Designing a nanobody against a Coprococcus catus protein

The target is a predicted transcriptional regulator from Coprococcus catus, or possibly one domain of it. The site spans a helical stretch, strands and neighbouring loops, mixing tyrosines with charged side chains.

Target sequence: MDHSESPIILRLKKATTELLLLSLLDEEDMYGYQLASEIKQRSHELCACKETSLYPILNRLLEKDLVSTSNVVTEKKKIRVYYHLSKTGKEYYEDMKKNYAAYITTVNNFLKLEV

Starting nanobody: EVQLVESGGGLVQPGGSLRLSCAASGFTFSSRIMAWFRQAPGKEREFVAESDPGGSPDYGASVVGRFTMSRDDSKNTVYLQMNSLRAEDTAVYYCAATVARRGGALDAYWGQGTLVTVSS

Predicted structure:
Amino acid sequence: MDHSESPIILRLKKATTELLLLSLLDEEDMYGYQLASEIKQRSHELCACKETSLYPILNRLLEKDLVSTSNVVTEKKKIRVYYHLSKTGKEYYEDMKKNYAAYITTVNNFLKLEV
Amino acid sequence: EVQLVESGGGLVQPGGSLRLSCAASGFTFSSRIMAWFRQAPGKEREFVAESDPGGSPDYGASVVGRFTMSRDDSKNTVYLQMNSLRAEDTAVYYCAATVARRGGALDAYWGQGTLVTVSS
């Protein structure tokens, strides 16, 4: 049992990881390890999660055509799966980002947080 | 803006060694696949080495066993240690930060290159 995080942080990570993935893919195409590493680095580890936990989220995005994949064969014949934010995915991301901003502003005001 | 600046090239005798460096900026270095390529006069650019962030480097057949690639994430720098140099290693050596394109085609940000000349 992992006791390293408060329950609210864990719940928030589950609720927001998709949005973080979309924000990264809005910048450039990335593969799974890269996505996990970027989340860890940019959040100063607060939002870090295992690469394996990202694949269910990425698969749901694929099923909805919000992202697509390409297989890049390296010089040594290794295959890397890169994810790409589709046009529909970009529209979805912008809408979700807007809704998130409104929701969080409301919650912060309700809780009387100065952030 | 992405910038890659190679250094460490020069003239060296056969059997000698050189260490190349590539200082990177403008992107998250620690999660980037970095590579070295080289281009000899009149030839196409040739793969030399590639370093995944978490894995062992891969090498081209012509340099395996002689060249060692490493990276230092704290300095945003990759290195290429070249040992047992031969005349056929003479080339401009380029650092690359890889970018995947739709459809599986590989692309990269490239440095300006550093010349290595192996000659008596």

Every structure and outcome here is computed, and none is measured. Numbering runs sequentially along each chain, without an antibody scheme. Target residues are marked as such; all others belong to the nanobody, whose binding loops are CDR1 to CDR3. The starting design, which has no reliable modelled pose, is the first reference, and each step modifies the best design so far.

Step 1. Problem: Describe the change in predicted affinity resulting from Gly54Glu/Ala100Met. Solution: Predicted affinity rises, and both swaps are kept. A pose emerges in which Glu54 in CDR2 lies against target Tyr33, despite the like charge of target Glu51 nearby. Met100 in CDR3 rests on target Asp29 and Tyr82. Both longer side chains plausibly reach surfaces that glycine and alanine cannot.

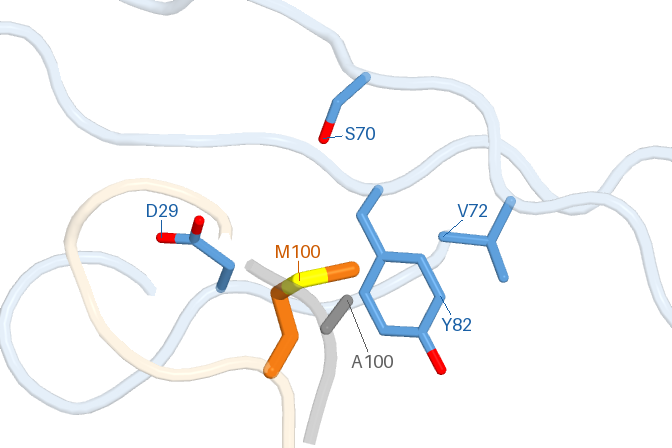
Ala100Met near target Asp29, Val72 and Tyr82, with the old side chain gray, the new one orange and target residues blue. Dashes in these pictures mark polar contacts in a single prediction; only those that persist from model to model count as bonds in the text.

Step 2. Problem: Does Ser31Thr/Glu54Gly/Met100Pro bring about stronger predicted binding than the best design so far? Solution: No, predicted binding weakens sharply, and no reliable pose remains. Ser31 in CDR1 had touched target Tyr33 and Gln34 and made a backbone hydrogen bond to target Tyr31. Removing both newly gained side chains may be explanation enough, so threonine's role is unclear.

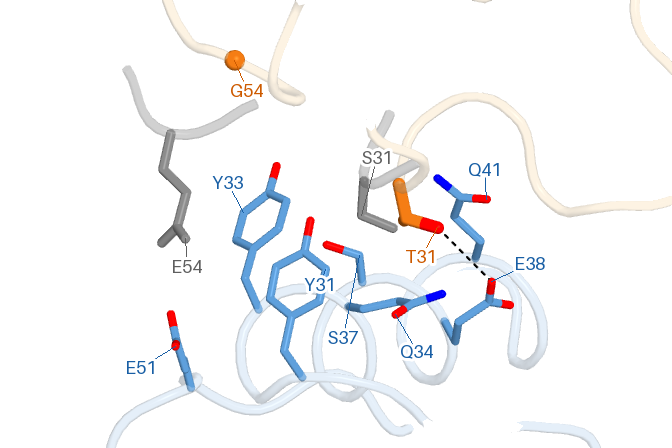
Ser31Thr and Glu54Gly with target Tyr31, Tyr33 and Gln34.

Step 3. Problem: Is the Asp52Gly/Pro53Arg/Glu54Asp variant expected to bind less well? Solution: Yes, much less well, with no dependable pose. In CDR2, Asp52 had formed salt bridges with target Lys78 and Arg80, while Pro53 and Glu54 lay against target Tyr33. Changing three consecutive residues could reshape the loop, and no single swap can be blamed.

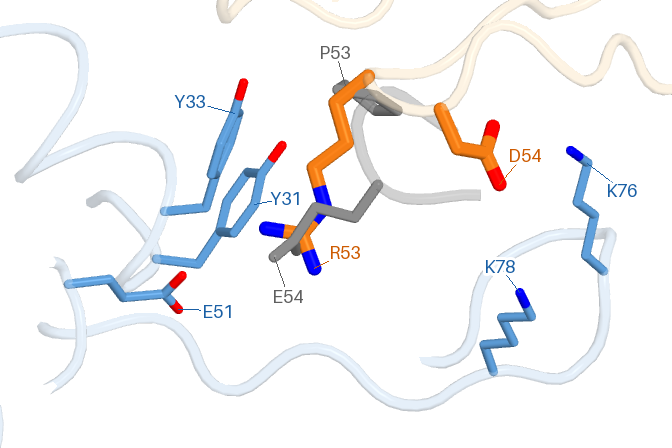
Pro53Arg and Glu54Asp near target Tyr31, Tyr33 and Lys78.

Step 4. Problem: Is Ser30Ala/Asp52Pro/Arg102Gly a predicted upgrade? Solution: Yes, a large predicted upgrade, and all three swaps carry forward. In CDR1, Ala30 settles against target Gln41, whereas serine only grazed the helix. Ser31 trades its earlier partners for hydrogen bonds to target Ser37 and the backbone of target Glu38. Pro52 gives up aspartate's salt bridges, and CDR3 position 102 remains marginal. Glu54 now pairs with target Arg80 and hydrogen-bonds to target Tyr31. The gain may come from this overall reseating.

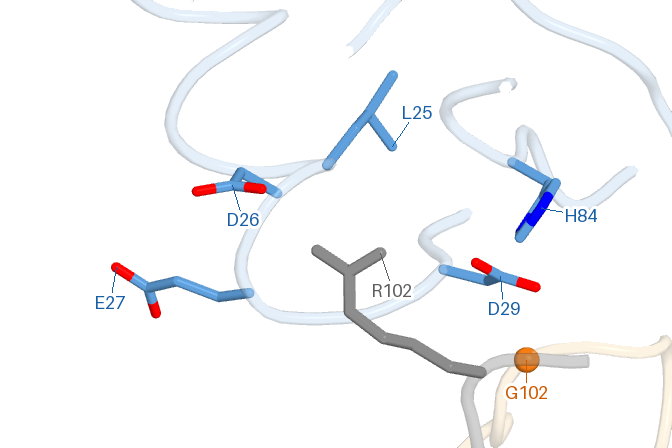
Arg102Gly near target Leu25, Asp26, Asp29 and His84.

Step 5. Problem: What verdict would you give Arg32Lys/Ala105Ser for binding the target? Solution: Unfavourable; predicted binding goes down. Lys32 in CDR1 preserves arginine's salt bridge with target Glu28, CDR3 position 105 makes no lasting contact either way, and Ser31 adds a backbone hydrogen bond to target Gln34. These contacts do not explain the decline.

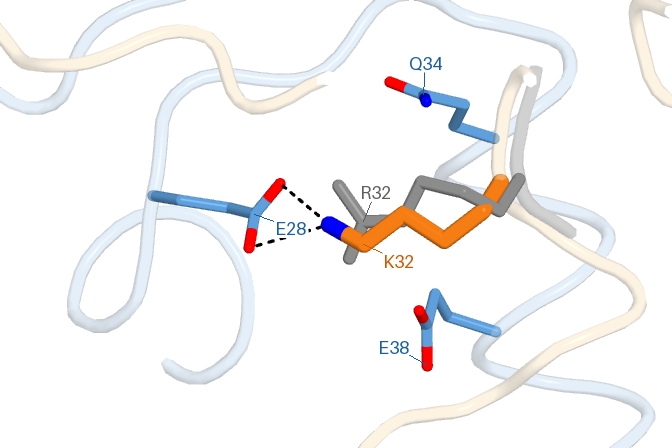
Arg32Lys with target Glu28, Gln34 and Glu38.

Step 6. Problem: How does predicted affinity change with Glu54Gly/Met100Pro? Solution: It falls steeply, and the pose becomes uncertain. Glycine cannot replace Glu54's contacts with target Tyr31, Tyr33 and Arg80, and proline is unlikely to span target Asp29, Val72 and Tyr82 as flexible methionine does. This pair is damaging even with Ser31 intact.

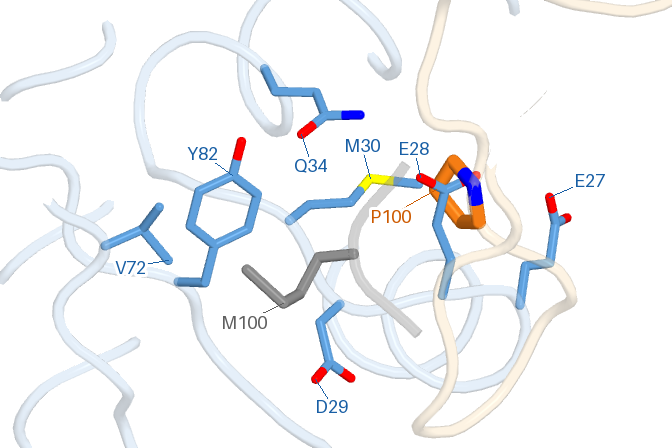
Met100Pro, laid onto the earlier design's pose, near target Asp29, Val72 and Tyr82.

Step 7. Problem: Does Arg32Lys/Pro57Ala strengthen predicted binding? Solution: No, predicted binding weakens greatly, leaving no trustworthy pose. Pro57 in CDR2 had no lasting contact, while Arg32 paired with target Glu28. This second loss involving lysine suggests that arginine's broader charged group suits the position, although neither step isolates it.

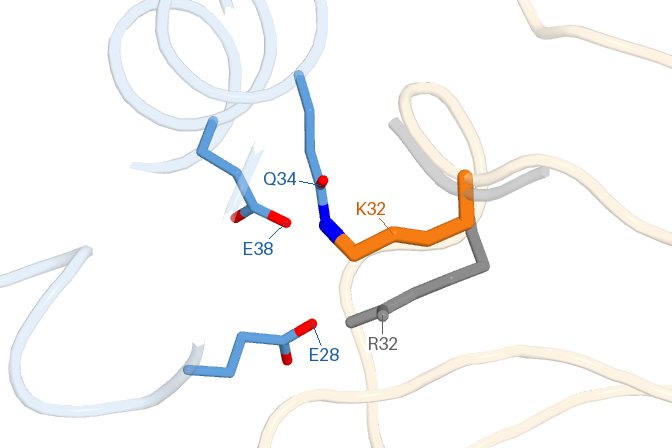
Arg32Lys, laid onto the earlier design's pose, with target Glu28, Gln34 and Glu38.

Step 8. Problem: Does the Glu50Gln/Pro52Glu variant bind less well in the model? Solution: Yes, far less well, and it finds no convincing pose. Glutamine removes the charge behind the salt bridge from Glu50 in CDR2 to target Arg80. Pro52 only brushed that arginine, but its ring may have held the loop in shape.

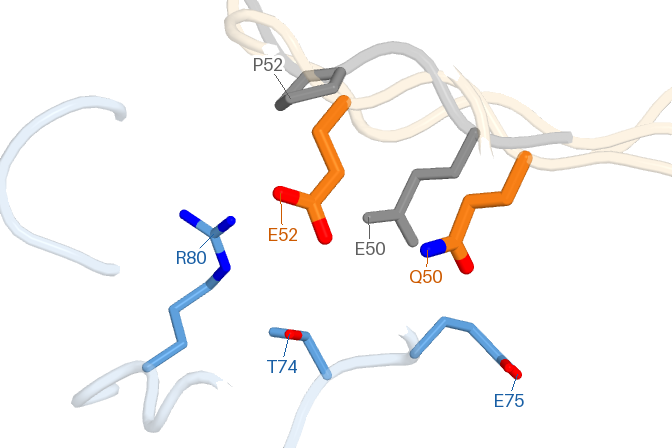
Pro52Glu and Glu50Gln near target Thr74, Glu75 and Arg80.

Step 9. Problem: Is Pro57Ala/Thr98Leu/Arg101Lys a predicted upgrade? Solution: Yes, a predicted upgrade, and all three swaps are kept. Position 57 still has no lasting contact. In CDR3, Leu98 loses threonine's faint touch on target Tyr82, and Lys101 grazes target Asp29 as arginine did. The contacts offer no explanation, but Ala57 is tolerated here, adding suspicion to Lys32 in step 7.

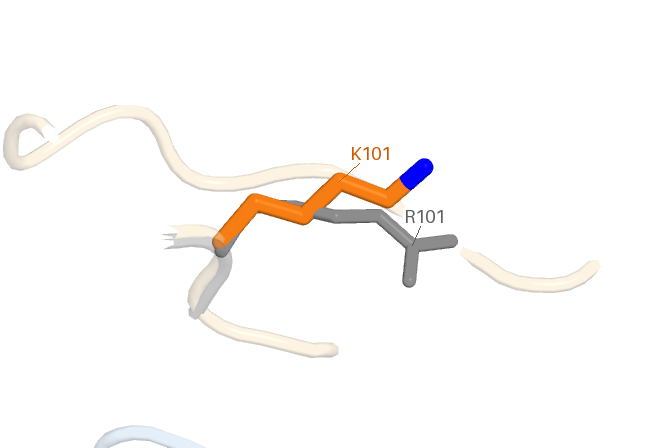
Arg101Lys, with no target residue close enough to be drawn.

Step 10. Problem: What verdict would you give Thr28Ser/Glu54Leu/Ser56Trp? Solution: Strongly unfavourable; predicted binding drops. Leu54 still lies against target Tyr33, but cannot make glutamate's hydrogen bond or salt bridge, a likely cost. In CDR1, Ser28 hydrogen-bonds to target Glu38 and Gln41 but lacks threonine's packing there. Ala30 loses target Gln41, and Ser31 exchanges target Ser37 for another bond to target Glu38. Trp56 in CDR2 finds no lasting partner.

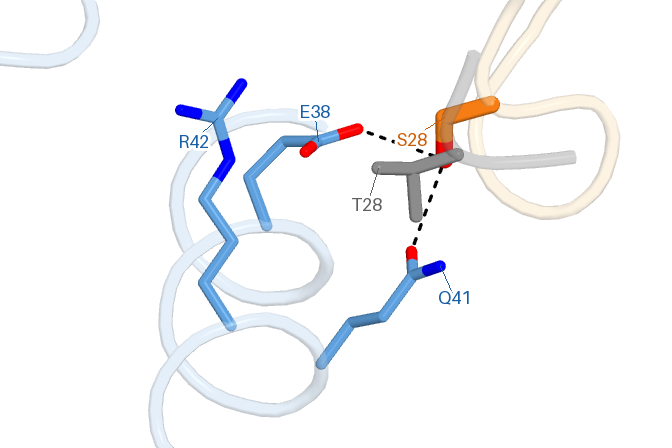
Thr28Ser with target Glu38, Gln41 and Arg42.

Step 11. Problem: Describe the change in predicted affinity resulting from Arg32Gly/Ser56Pro/Met100Val. Solution: Predicted affinity falls a long way, and no reliable pose survives. Glycine removes the charge that met target Glu28, and short, branched valine probably cannot cover methionine's patch around target Tyr82. Ser56 had no lasting contact, though proline could distort its loop.

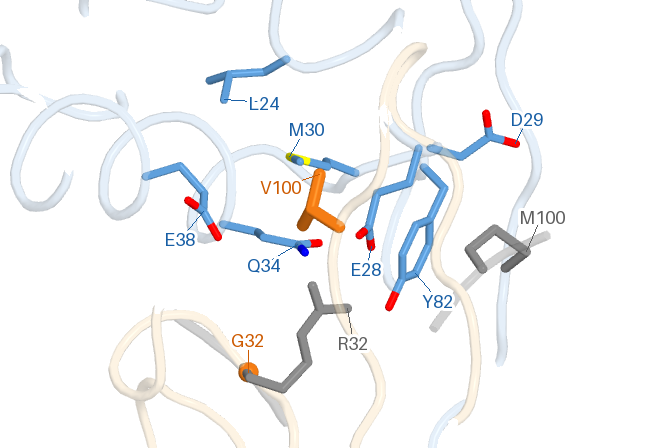
Met100Val and Arg32Gly, laid onto the earlier design's pose, near target Glu28, Asp29 and Tyr82.

Step 12. Problem: Does Glu54Asp/Ala57Val/Asp58Leu bring about stronger predicted binding? Solution: No, predicted binding is much weaker. Asp54 keeps the negative charge and touches target Tyr33, yet loses target Tyr31 and Arg80, probably because it is one carbon shorter. Val57 stays out of steady contact. Leu58 in CDR2 adds target Glu75 to aspartate's contact with target Lys76, without rescuing the design.

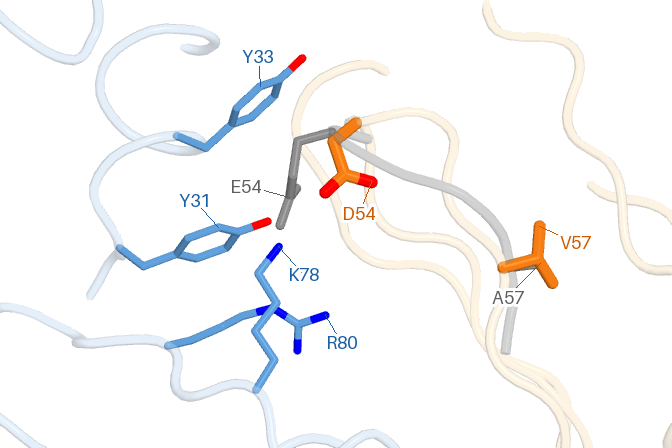
Glu54Asp and Ala57Val near target Tyr31, Tyr33 and Arg80.

Step 13. Problem: Is the Ser31Thr/Glu54Gly variant expected to bind less well? Solution: Yes, markedly less well, with no settled pose even though Met100 remains. Glycine again strips away the contacts of Glu54. Threonine retains a hydroxyl, but its extra methyl might crowd the place where Ser31 meets target Ser37 and Glu38.

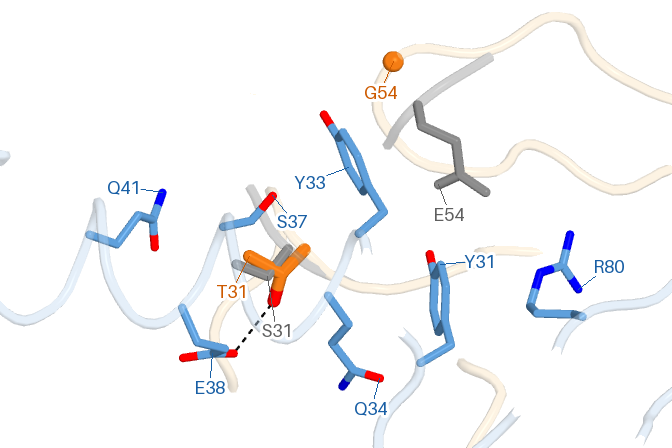
Ser31Thr and Glu54Gly with target Tyr31, Tyr33, Ser37, Glu38 and Arg80.

Step 14. Problem: Is Ser31Ala/Pro53Gln/Asp58Asn a predicted upgrade? Solution: No, a large predicted downgrade, without a dependable pose. Alanine lacks the hydroxyl for hydrogen bonding to the target helix, glutamine replaces the ring resting on target Tyr33, and asparagine removes a negative charge beside target Lys76. Any of these could contribute.

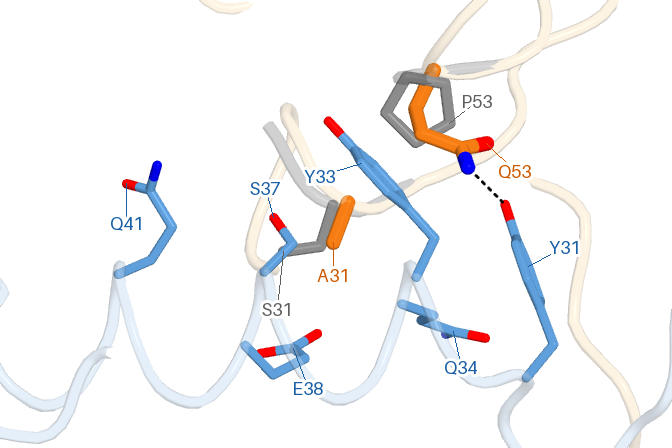
Ser31Ala and Pro53Gln near target Tyr33, Ser37 and Glu38.

Step 15. Problem: What verdict would you give Ile33Asn/Gly102Ser? Solution: Very unfavourable; predicted binding goes down and the pose becomes unreliable. Ile33 in CDR1 had nestled against target Tyr31 and Arg80, where smaller, polar asparagine probably fits poorly. Gly102 only skimmed target Asp29, though its flexibility may matter.

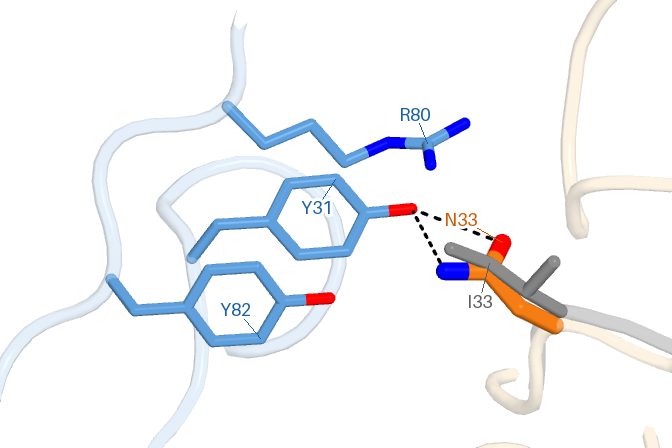
Ile33Asn with target Tyr31, Arg80 and Tyr82.

Step 16. Problem: How does predicted affinity change with Arg32Tyr/Ile33Tyr/Pro52Ala? Solution: It falls substantially. Tyr32 touches and hydrogen-bonds to target Glu28 but offers no salt bridge. The nanobody's Tyr33 keeps isoleucine's partners, while Ala52 loses proline's slight contact. Ala30 leaves target Gln41, Ser31 rearranges its bonds, and Leu106 in CDR3 gains target Tyr82. The lost charge and a CDR1 displaced by bulky rings are plausible causes.

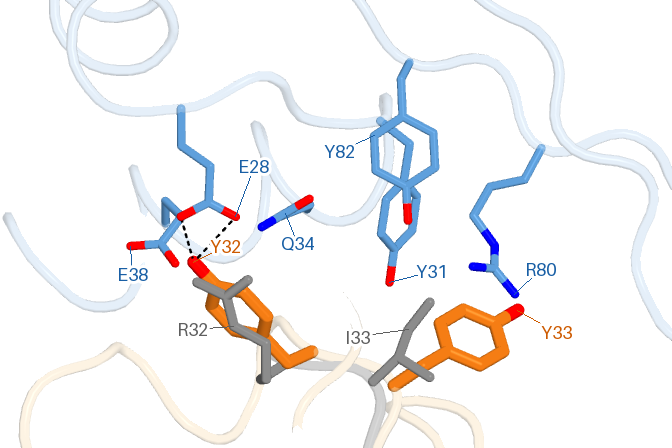
Arg32Tyr and Ile33Tyr with target Glu28, Tyr31 and Arg80.

Step 17. Problem: Does Glu50Asp/Leu106Ile strengthen predicted binding? Solution: No, predicted binding weakens severely, with no credible pose. Glu50 by now only brushes target Thr74 and Arg80, while Leu106 rests on target Val72. Shortening one side chain and moving the other's branch might spoil the fit, but the contacts hardly explain so large a loss.

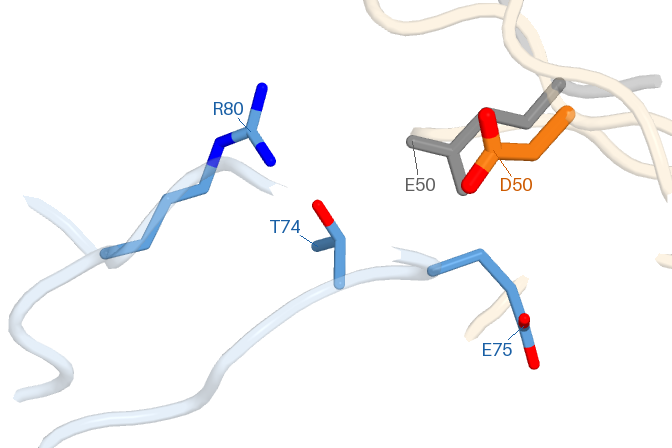
Glu50Asp near target Thr74, Glu75 and Arg80.

Step 18. Problem: Does the Glu54Lys/Ser56Thr variant bind less well in the model? Solution: Yes, far less well. Lys54 still lies against target Tyr33 but loses target Tyr31, and its positive charge cannot pair with target Arg80, a likely reason for the drop. Thr56 merely grazes target Lys76, and Ser31 no longer packs against target Ser37.

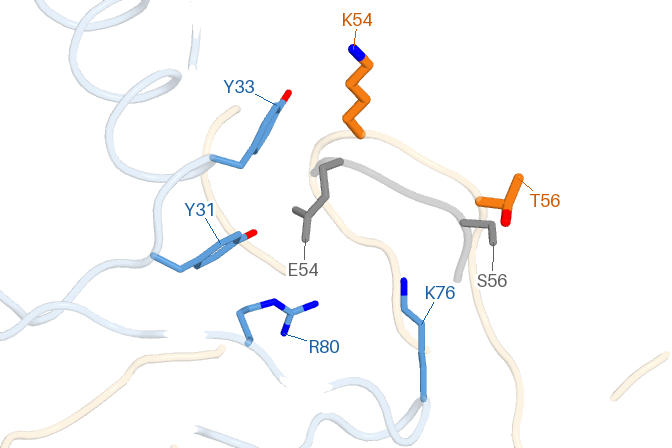
Glu54Lys and Ser56Thr with target Tyr31, Tyr33, Lys76 and Arg80.

The overall best design comes from step 9 and combines the swaps of steps 1, 4 and 9. It has a confidently modelled interface and is predicted to bind far better than the start.

Final nanobody: EVQLVESGGGLVQPGGSLRLSCAASGFTFASRIMAWFRQAPGKEREFVAESPPEGSADYGASVVGRFTMSRDDSKNTVYLQMNSLRAEDTAVYYCAALVMKGGGALDAYWGQGTLVTVSS

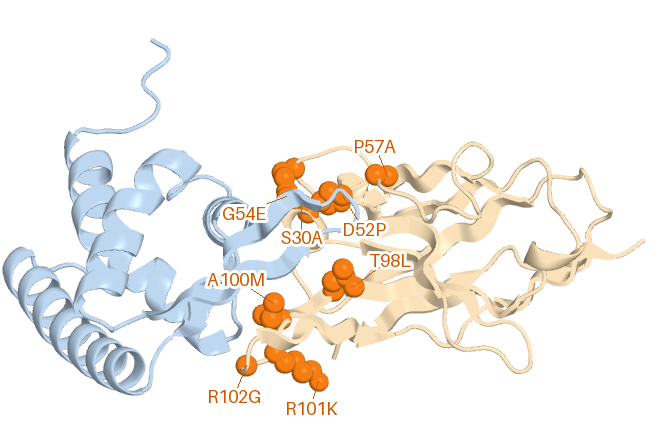
The final complex, with the target pale blue, the nanobody pale orange and side chains that differ from the start as orange spheres.

What does this target want? No swap is tested alone, so these preferences are inferences. The predictions most consistently favor glutamate at position 54, with the length and charge to pair with target Arg80 while contacting target Tyr31 and Tyr33. Pro53 and hydrophobic Ile33 pack against the same cluster. Along the target helix, they favor small residues: Thr28, Ala30 and a hydrogen-bonding Ser31. They also favor Arg32 opposite target Glu28, and long, flexible Met100 with Leu106 over the strands bearing target Val72 and Tyr82. Asp58 and framework Phe47 meet the target loop at Lys76 and Glu75, respectively.

The predictions argue against shortening, neutralizing or reversing the charge of Glu54, replacing Arg32, or putting proline or valine at position 100. They also favor leaving Glu50 and Pro52 in place despite their slight contacts, since even lightly touching residues may help position the loops.